# Reshaping a nanobody against a VapC toxin

Our target is a VapC family toxin from a type II toxin-antitoxin system of Acidobacteriaceae: MKLLFDSHVILWTVYEPERLSPLVTELVTDEANELYVSLATVWELGNKAVVHRLPLAGSSVERMIERIEQLGVIFLPITRSEILASINLPHHHADPFDRVLIAQAQAHQLHLLTKDAHIARYDVPILWQ

Our starting binder is this nanobody: QVQLQESGGGLEQPGGSLRLSCATSGVKYEINLMGWYRQAPGKQRELVATFIREKKKLYADFVEGRFTISRDNAKNTVYLQMNGLRPEDTAVYYCHAGEKGESPNSRVNYWGQGTQVTVSS

In silico complex, binder last:
């Protein structure tokens, strides 16, 4: 499968993998799956680290990126068409970072790893348990 | 039930070395997480190093290349080679295993009793 991380799931994976759900643990540890992280997620987490609302366990943003790279993920750049698609999404979810993830998951046919129930209202496959 | 037994802790001088071992027994299903955490007094438990995929290793930033995680699947044992020890490495070190069950919703986390590592200042 092609799996796109949301911000919470990628942080648990690289800092607290023992906290992953059983399903997400199987998906992430299976070498047959392709792992994707959006640059929108990197930007979101970098901004949160700057304002100290979500500490990165004493790490810098650069060290966080290095840990994510250790997973062998594919980083997704954000395209103009994906930004426009995110703007045009139905108004079920207001968070602009999550709206970009939804648009990218649709455009690239990715399964979104998220526990956010609001994302279930969009036409995107969601994996969580 | 999975049982984890740590060994190899002790008192060391700064710059010294220790090798921690964790023997695993009682595995009924598959272990898909296996690694080391540490906890200093008054601090939260933190990841030191783990296997997350069959070949992929994650190290905490404070490791800075000084520690190496390895495993011997024939002995069901995971190791942590600790070199260049510093006083801030003083903590109880715990072995961790995540065993998946028959279904994706039945994973259990197991922890060893811990082994004390003390690096004198």
């Amino acid at each position: 499968m092609k799996l796109l991380f949301d911000s919470h799931v990628i942080l648990w994976t690289v800092y607290e993998p023992e906290r992953l759900s059983p399903l997400v643990t199987e998906l992430v540890t299976d070498e047959a799956n392709e792992l994707y992280v959006s640059l929108a997620t990197v930007w979101e987490l970098g901004n949160k680290a700057v304002v100290h609302r979500l500490p990165l366990a004493g790490s810098s943003v650069e060290r966080m990126i290095e840990r994510i790279e250790q997973l062998g993920v594919i980083f997704l750049p954000i395209t103009r068409s994906e930004i426009l698609a995110s703007i045009n999404l139905p108004h079920h979810h207001a968070d602009p970072f999550d709206r970009v993830l939804i648009a990218q998951a649709q455009a690239h046919q990715l399964h979104l790893l998220t526990k956010d129930a609001h994302i279930a209202r969009y036409d995107v496959p969601i994996l969580w348990q | 039930q999975v049982q984890l037994q740590e060994s190899g802790g002790g008192l060391e001088q700064p710059g010294g070395s220790l090798r921690l071992s964790c023997a695993t027994s009682g595995v009924k299903y598959e272990i898909n997480l296996m690694g080391w955490y540490r906890q200093a007094p008054g601090k939260q438990r933190e990841l030191v190093a783990t296997f997350i995929r069959e070949k992929k290793k994650l190290y905490a930033d404070f490791v800075e290349g000084r520690f190496t995680i390895s495993r011997d699947n024939a002995k069901n044992t995971v190791y942590l080679q600790m070199n260049g020890l510093r006083p801030e490495d003083t903590a109880v070190y715990y072995c961790h295993a995540g065993e998946k069950g028959e279904s994706p919703n039945s994973r259990v986390n197991y922890w060893g009793q811990g082994t004390q590592v003390t690096v004198s200042s």

Let's look at the site. It is mostly helical, running from target T13 to E31, with target L35 and a second patch around R67, Q70 and L71 alongside. The nanobody meets it with all three CDR loops and some framework.

Numbering is sequential along each chain, and residues belong to the binder unless I assign them to the target. Every structure and binding outcome here comes from computation, not from measurement.

## Round 1: R53→G

We begin in CDR2, where R53 hydrogen-bonds to the backbone of target V28, D30 and N33 and rests against target T29, E31 and L35.

With glycine, predicted affinity increases, and this becomes the running best. G53 only grazes target T29, while framework L47 gains contact with target P17. Extra room or flexibility may outweigh the lost bonds.

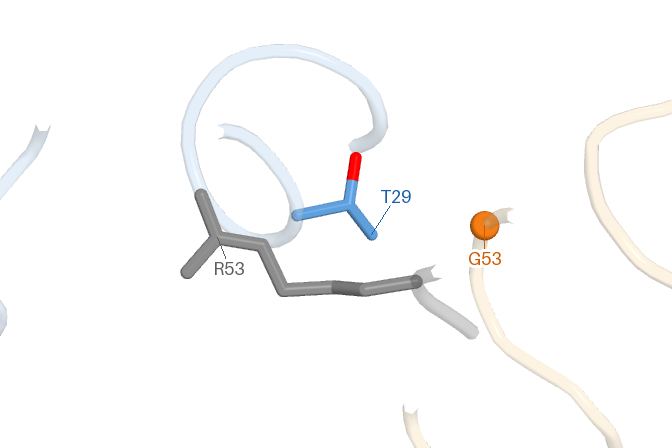
R53→G near target T29, with the old binder laid onto the new pose, the old side chain gray, the new residue orange and the target blue. Only one of the repeated predictions is pictured each time, with dashes for its possible hydrogen bonds; the text follows the consensus of the predictions, so the two can differ.

## Round 2: I52→N, L58→F, Y59→Q, H96→R

In CDR2, I52 touches target T29, L58 touches target L71, and Y59's backbone bonds to target Q70. In CDR3, H96 meets target E18.

The predicted effect is strongly negative. No reliable pose emerges, so we cannot single out a cause.

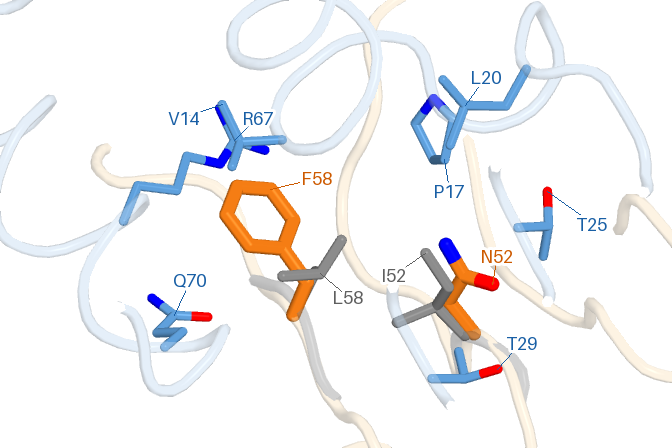
L58→F and I52→N laid onto the earlier pose, near target V14, T29 and Q70.

## Round 3: K56→R, S106→I

K56 in CDR2 bonds to the backbone of target V28 and L71, while S106 in CDR3 skims target P22.

The pair is predicted to be advantageous, and we keep both. R56 retains those bonds and adds packing against target L35 and L71, plausibly through its broad guanidinium group. I106 stays peripheral, though neither substitution is tested alone.

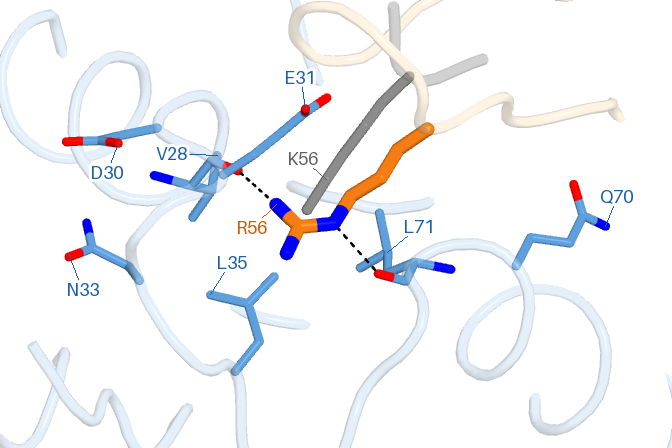
K56→R among target V28, L35 and L71.

## Round 4: K55→D, K57→T

Still in CDR2, K55 lies against target E31 and bonds to it through the backbone. K57 brushes target Q70.

Predicted affinity decreases sharply. Two positive charges are gone, but without a dependable pose, the contacts offer no explanation.

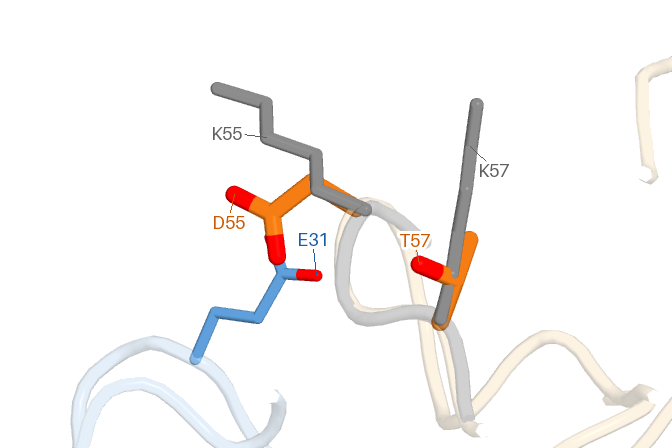
K55→D and K57→T laid onto the earlier pose, with target E31.

## Round 5: N32→D, G53→T, E54→D, L58→Y

N32 in CDR1 rests on target T29, which G53 grazes. E54's backbone bonds to target E31, and L58 nestles among target V14, Q70 and L71.

This set is predicted to be very damaging, and the binder's placement becomes uncertain. Crowding at 53 or 58 is one possibility.

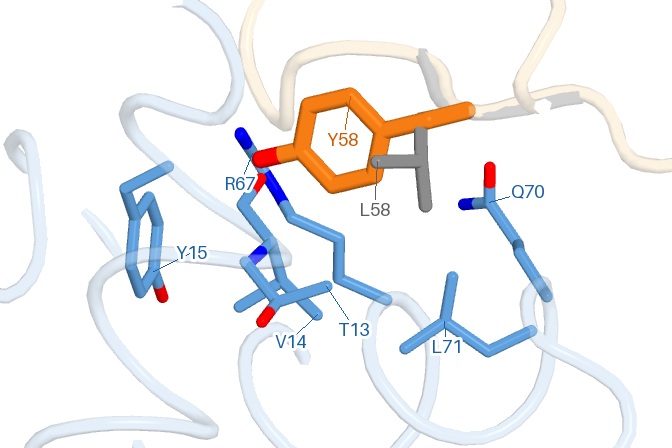
L58→Y laid onto the earlier pose, among target V14, Q70 and L71.

## Round 6: E54→K, R56→M, K57→Y, K100→M

E54 bonds to target E31, R56 to the backbone of target V28 and L71, and K57 skims target Q70. In CDR3, K100 forms a salt bridge with target E26.

We get a large decrease in predicted affinity and no trustworthy pose. Methionine cannot supply arginine's side-chain hydrogen bonds, which may contribute.

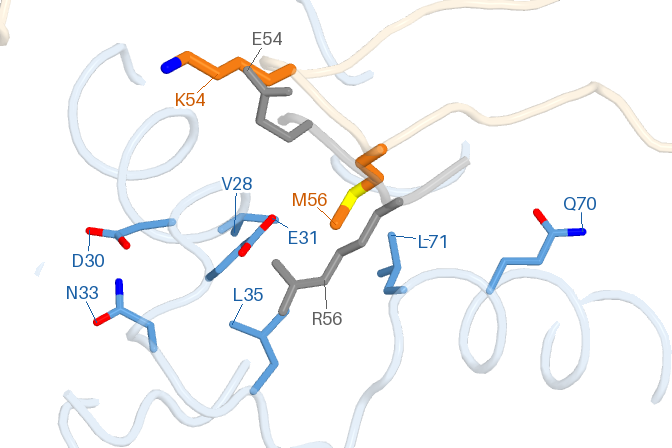
R56→M and E54→K near target V28, E31 and L71.

## Round 7: L58→V, Y59→K

L58 sits against target V14, Q70 and L71, and Y59's backbone bonds to that same glutamine.

Here the predicted effect is negative. K59 preserves the backbone bond, but V58 no longer reaches target Q70, and I52 loses target V28 and T29. Valine may be too short for this patch.

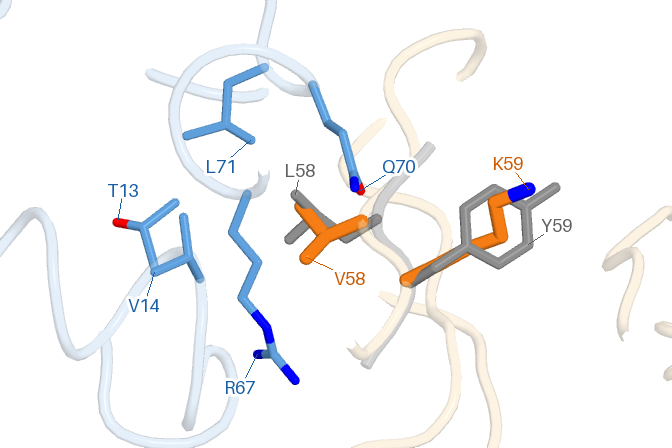
L58→V and Y59→K beside target V14, Q70 and L71.

## Round 8: T50→Y, I52→V, I106→T, R107→I

In CDR2, T50 brushes target P17, and I52 contacts target P17, V28 and T29. In CDR3, I106 grazes target P22, while R107 bonds to target T25 and the backbone of target E18 and L20.

Predicted affinity decreases. Y50 now leans on target P17, but V52 loses it. I107 touches target P22 and T25 without arginine's hydrogen bonds, so perhaps the new packing is too little compensation.

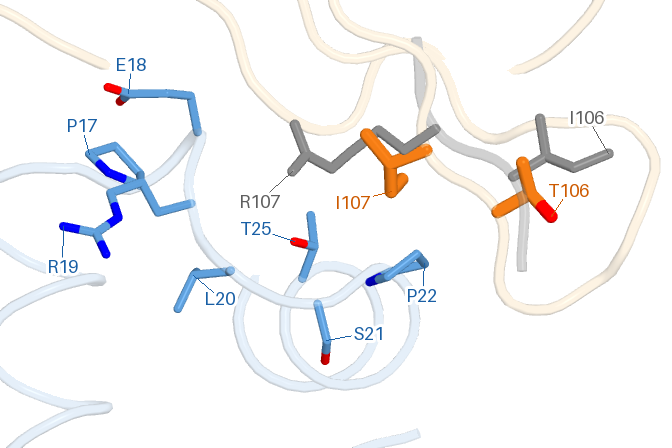
R107→I and I106→T near target E18, L20, P22 and T25.

## Round 9: E54→R, G98→Y, V108→G, N109→Q

E54 has its backbone bond to target E31. In CDR3, G98 and V108 make no lasting contact, and N109 bonds to the backbone of target E18.

The predicted effect is positive, and all four join the running best. Y98 lies against target P22 and T25, Q109 adds packing with target E18, and R54 keeps the backbone bond. Meanwhile, K100's salt bridge and R107's bonds to the target backbone disappear. An aromatic ring covering the helix could repay those losses, as could a positive charge near target E31.

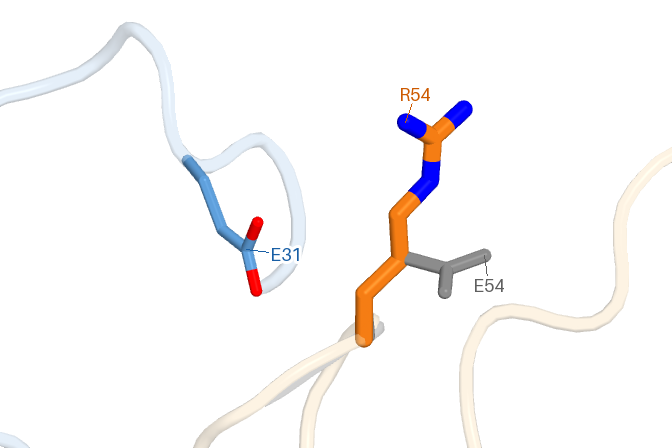
E54→R beside target E31.

## Round 10: N32→Y, K55→Y, K100→E, G101→N

N32 now hydrogen-bonds to target T29, and K55 contacts target E31. K100 rests on target E26, which G101 just reaches.

These substitutions are predicted to be severely damaging, leaving no credible pose. Bulk at 32 or an acid facing target E26 might be responsible.

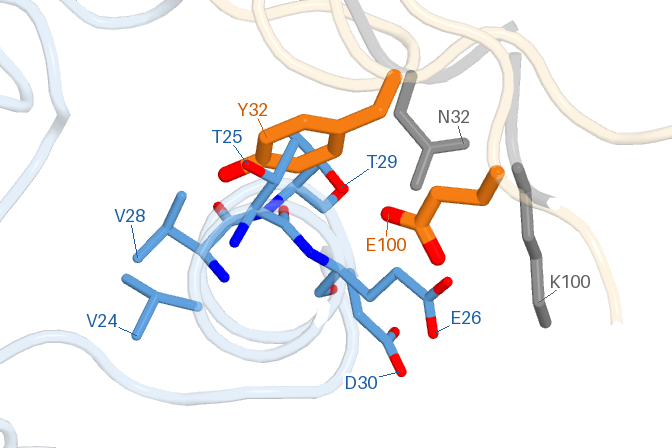
N32→Y and K100→E laid onto the earlier pose, near target E26 and T29.

## Round 11: I52→Q, R54→L, Y98→N, P104→H

I52 touches target T29, R54 bonds to target E31, and Y98 covers target P22 and T25. P104 in CDR3 skims target P22.

Predicted affinity decreases steeply. Q52 gains a bond to the backbone of target T13, and H104 one to target E26, but L54 and N98 hardly reach the target. New polar bonds apparently cannot replace what is lost.

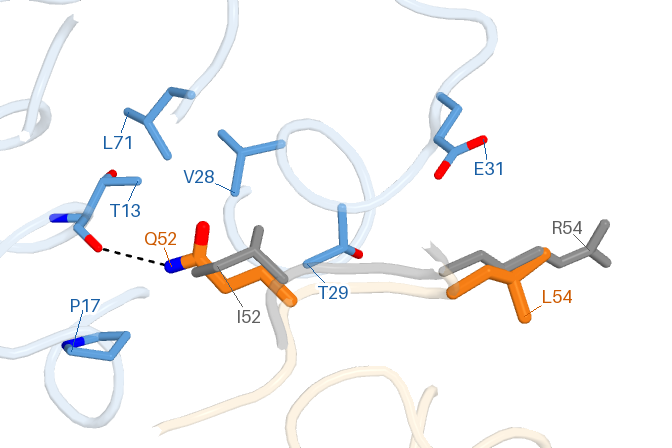
I52→Q and R54→L near target T13, T29 and E31.

## Round 12: N32→D

Now take N32 alone, which both touches and hydrogen-bonds to target T29.

The substitution is predicted to be damaging. D32 keeps the packing but loses the bond. Aspartate has a similar shape but no amide donor, and its charge may also suit this acidic neighbourhood poorly.

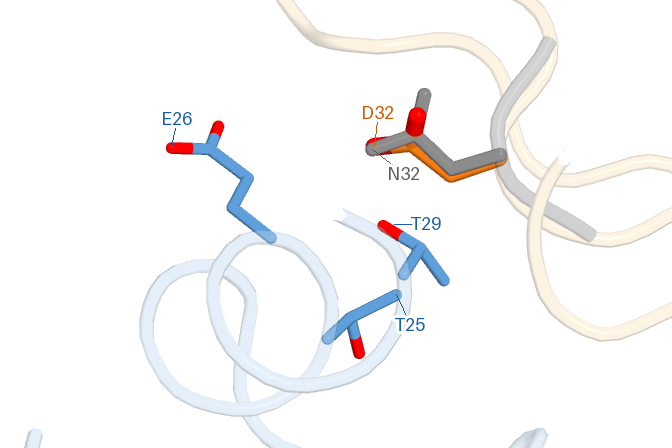
N32→D beside target T25, E26 and T29.

## Round 13: G53→R, R54→E, R56→L, G108→L

G53 grazes target T29 and E31, R54 bonds to target E31, and R56 to the backbone of target V28 and L71. G108 has no steady partner.

The result is a strongly negative predicted effect. R53 recovers much of its original contact, but L56 loses the hydrogen bonds, E54 puts like charge near target E31, and L33 leaves target P17 and T25. The loops probably sit less well.

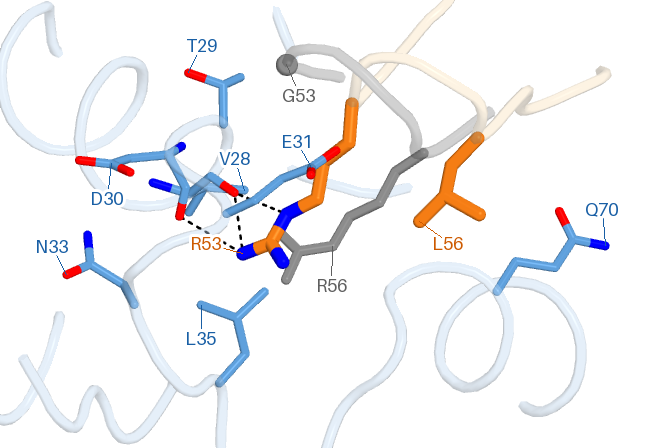
G53→R and R56→L among target V28, D30, E31 and L35.

## Round 14: G53→I, K55→T, Y59→N, P104→R

G53 and P104 lightly touch target T29 and P22, respectively. The backbones of K55 and Y59 bond to target E31 and Q70.

Predicted affinity decreases greatly. I53 presses against target T29, but positions 54 and 55 lose their bonds to target E31, and R56 loses target V28 and L35. A side chain at 53 may lever CDR2 away.

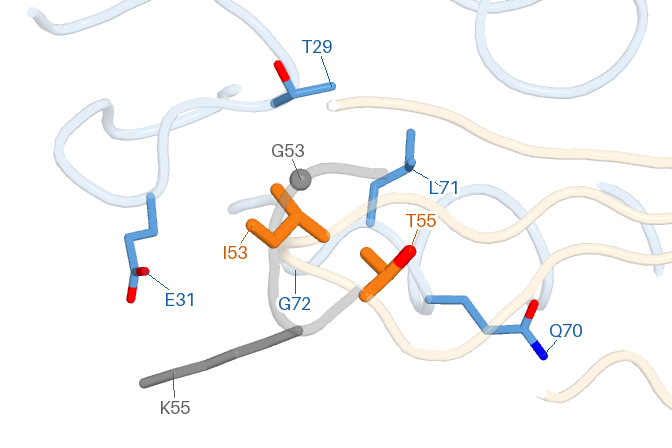
G53→I and K55→T near target T29, E31 and L71.

## Round 15: G53→L, Y98→F

G53 sits at the edge of target T29 and E31, and Y98 lies over target P22 and T25.

This pair is predicted to be highly damaging, with no convincing pose. That fits a need for glycine at 53, although we cannot separate out the loss of tyrosine's hydroxyl.

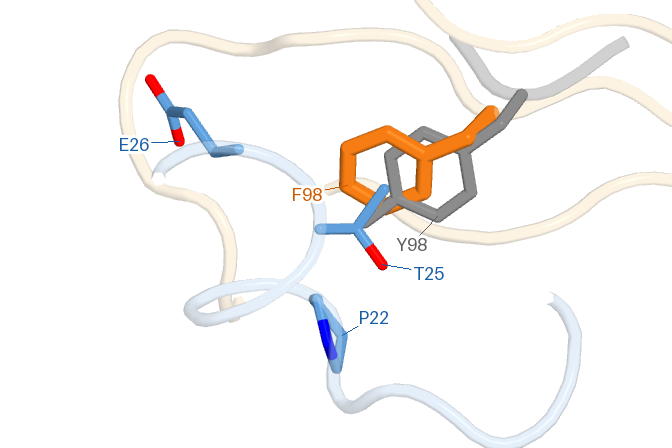
Y98→F beside target P22, T25 and E26.

## Round 16: K55→D, E99→L, I106→E, R107→V

K55 contacts target E31 through packing and a backbone bond. In CDR3, E99, I106 and R107 currently lack steady contacts.

Predicted affinity increases, so we carry all four forward. D55 keeps the backbone bond despite its like charge. Y98 gains packing and a hydrogen bond with target E26, and I52 shifts from target T29 to L71, though N32's bond and R56's contact with target L35 go. The benefit may be indirect, through loop positioning.

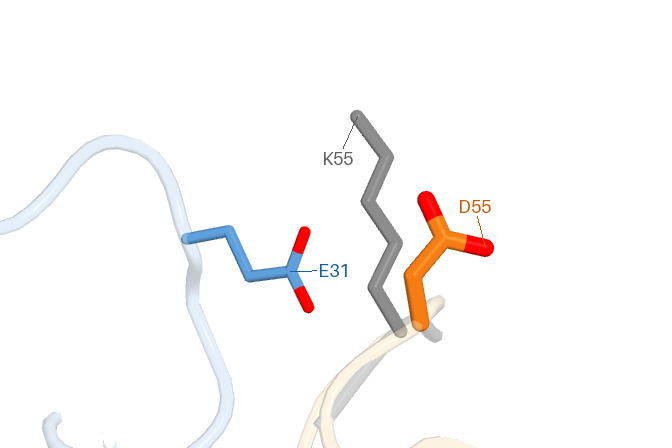
K55→D beside target E31.

## Round 17: N32→G, K57→T

N32 rests on target T29, while K57 only brushes target Q70.

Together, their replacements have a negative predicted effect. T57 remains marginal, and G32 nearly loses target T29. L33 and K100 pick up that threonine, but perhaps substitute poorly for asparagine.

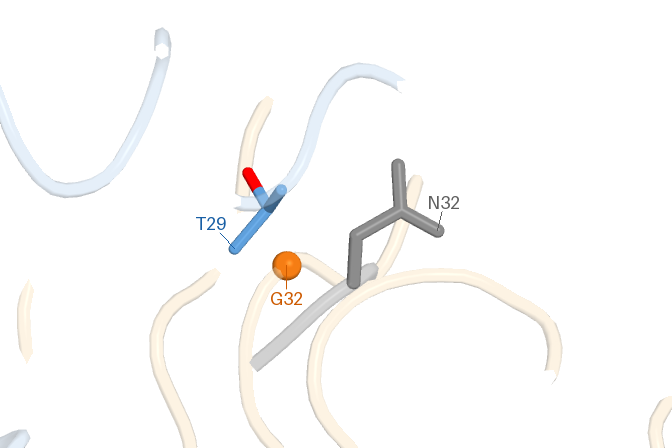
N32→G beside target T29.

## Round 18: V107→A

V107 in CDR3 has no persistent contact with the target.

With alanine, predicted affinity decreases. A107 gains contact with target P22, yet Y98 loses its hold on target E26. Valine may help by supporting the loop's shape.

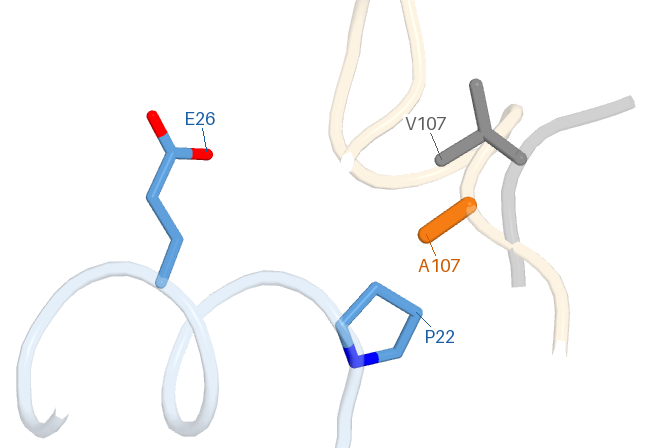
V107→A near target P22 and E26.

## What this target wants from a binder

The overall best comes from round 16, with predicted affinity far above the start: QVQLQESGGGLEQPGGSLRLSCATSGVKYEINLMGWYRQAPGKQRELVATFIGRDRKLYADFVEGRFTISRDNAKNTVYLQMNGLRPEDTAVYYCHAYLKGESPNEVGQYWGQGTQVTVSS

It carries R53→G, E54→R, K55→D, K56→R, G98→Y, E99→L, S106→E, R107→V, V108→G and N109→Q, and its interface is modelled with confidence.

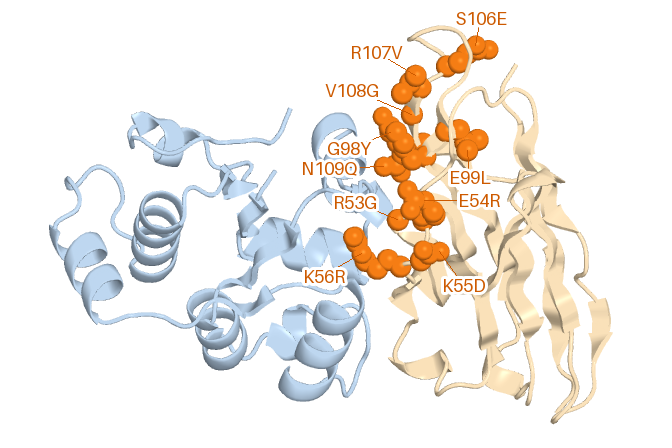
The final complex, with the target pale blue, the binder pale orange and side chains that differ from the start as orange spheres.

So what do the predictions favor? In CDR2, they favor glycine at 53, backbone bonds from 54 through 56 to target E31, and arginine at 56 reaching the backbone of target V28 and L71. Aliphatic I52 and L58 cover the patch around target V14, V28 and L71.

Elsewhere, they favor a neutral amide at 32 against target T29, tyrosine at 98 across target P22, T25 and E26, and valine over alanine at 107. Y37, H96, Q109 and W111 surround target E18. Only positions 32, 53 and 107 are tested singly, so the other preferences are less certain.

The predictions argue against a side chain at 53, an acid at 32, and sets of substitutions that remove the donors at 56 or resize 58. They also caution against chasing an extra contact when it costs the neighbouring residues theirs.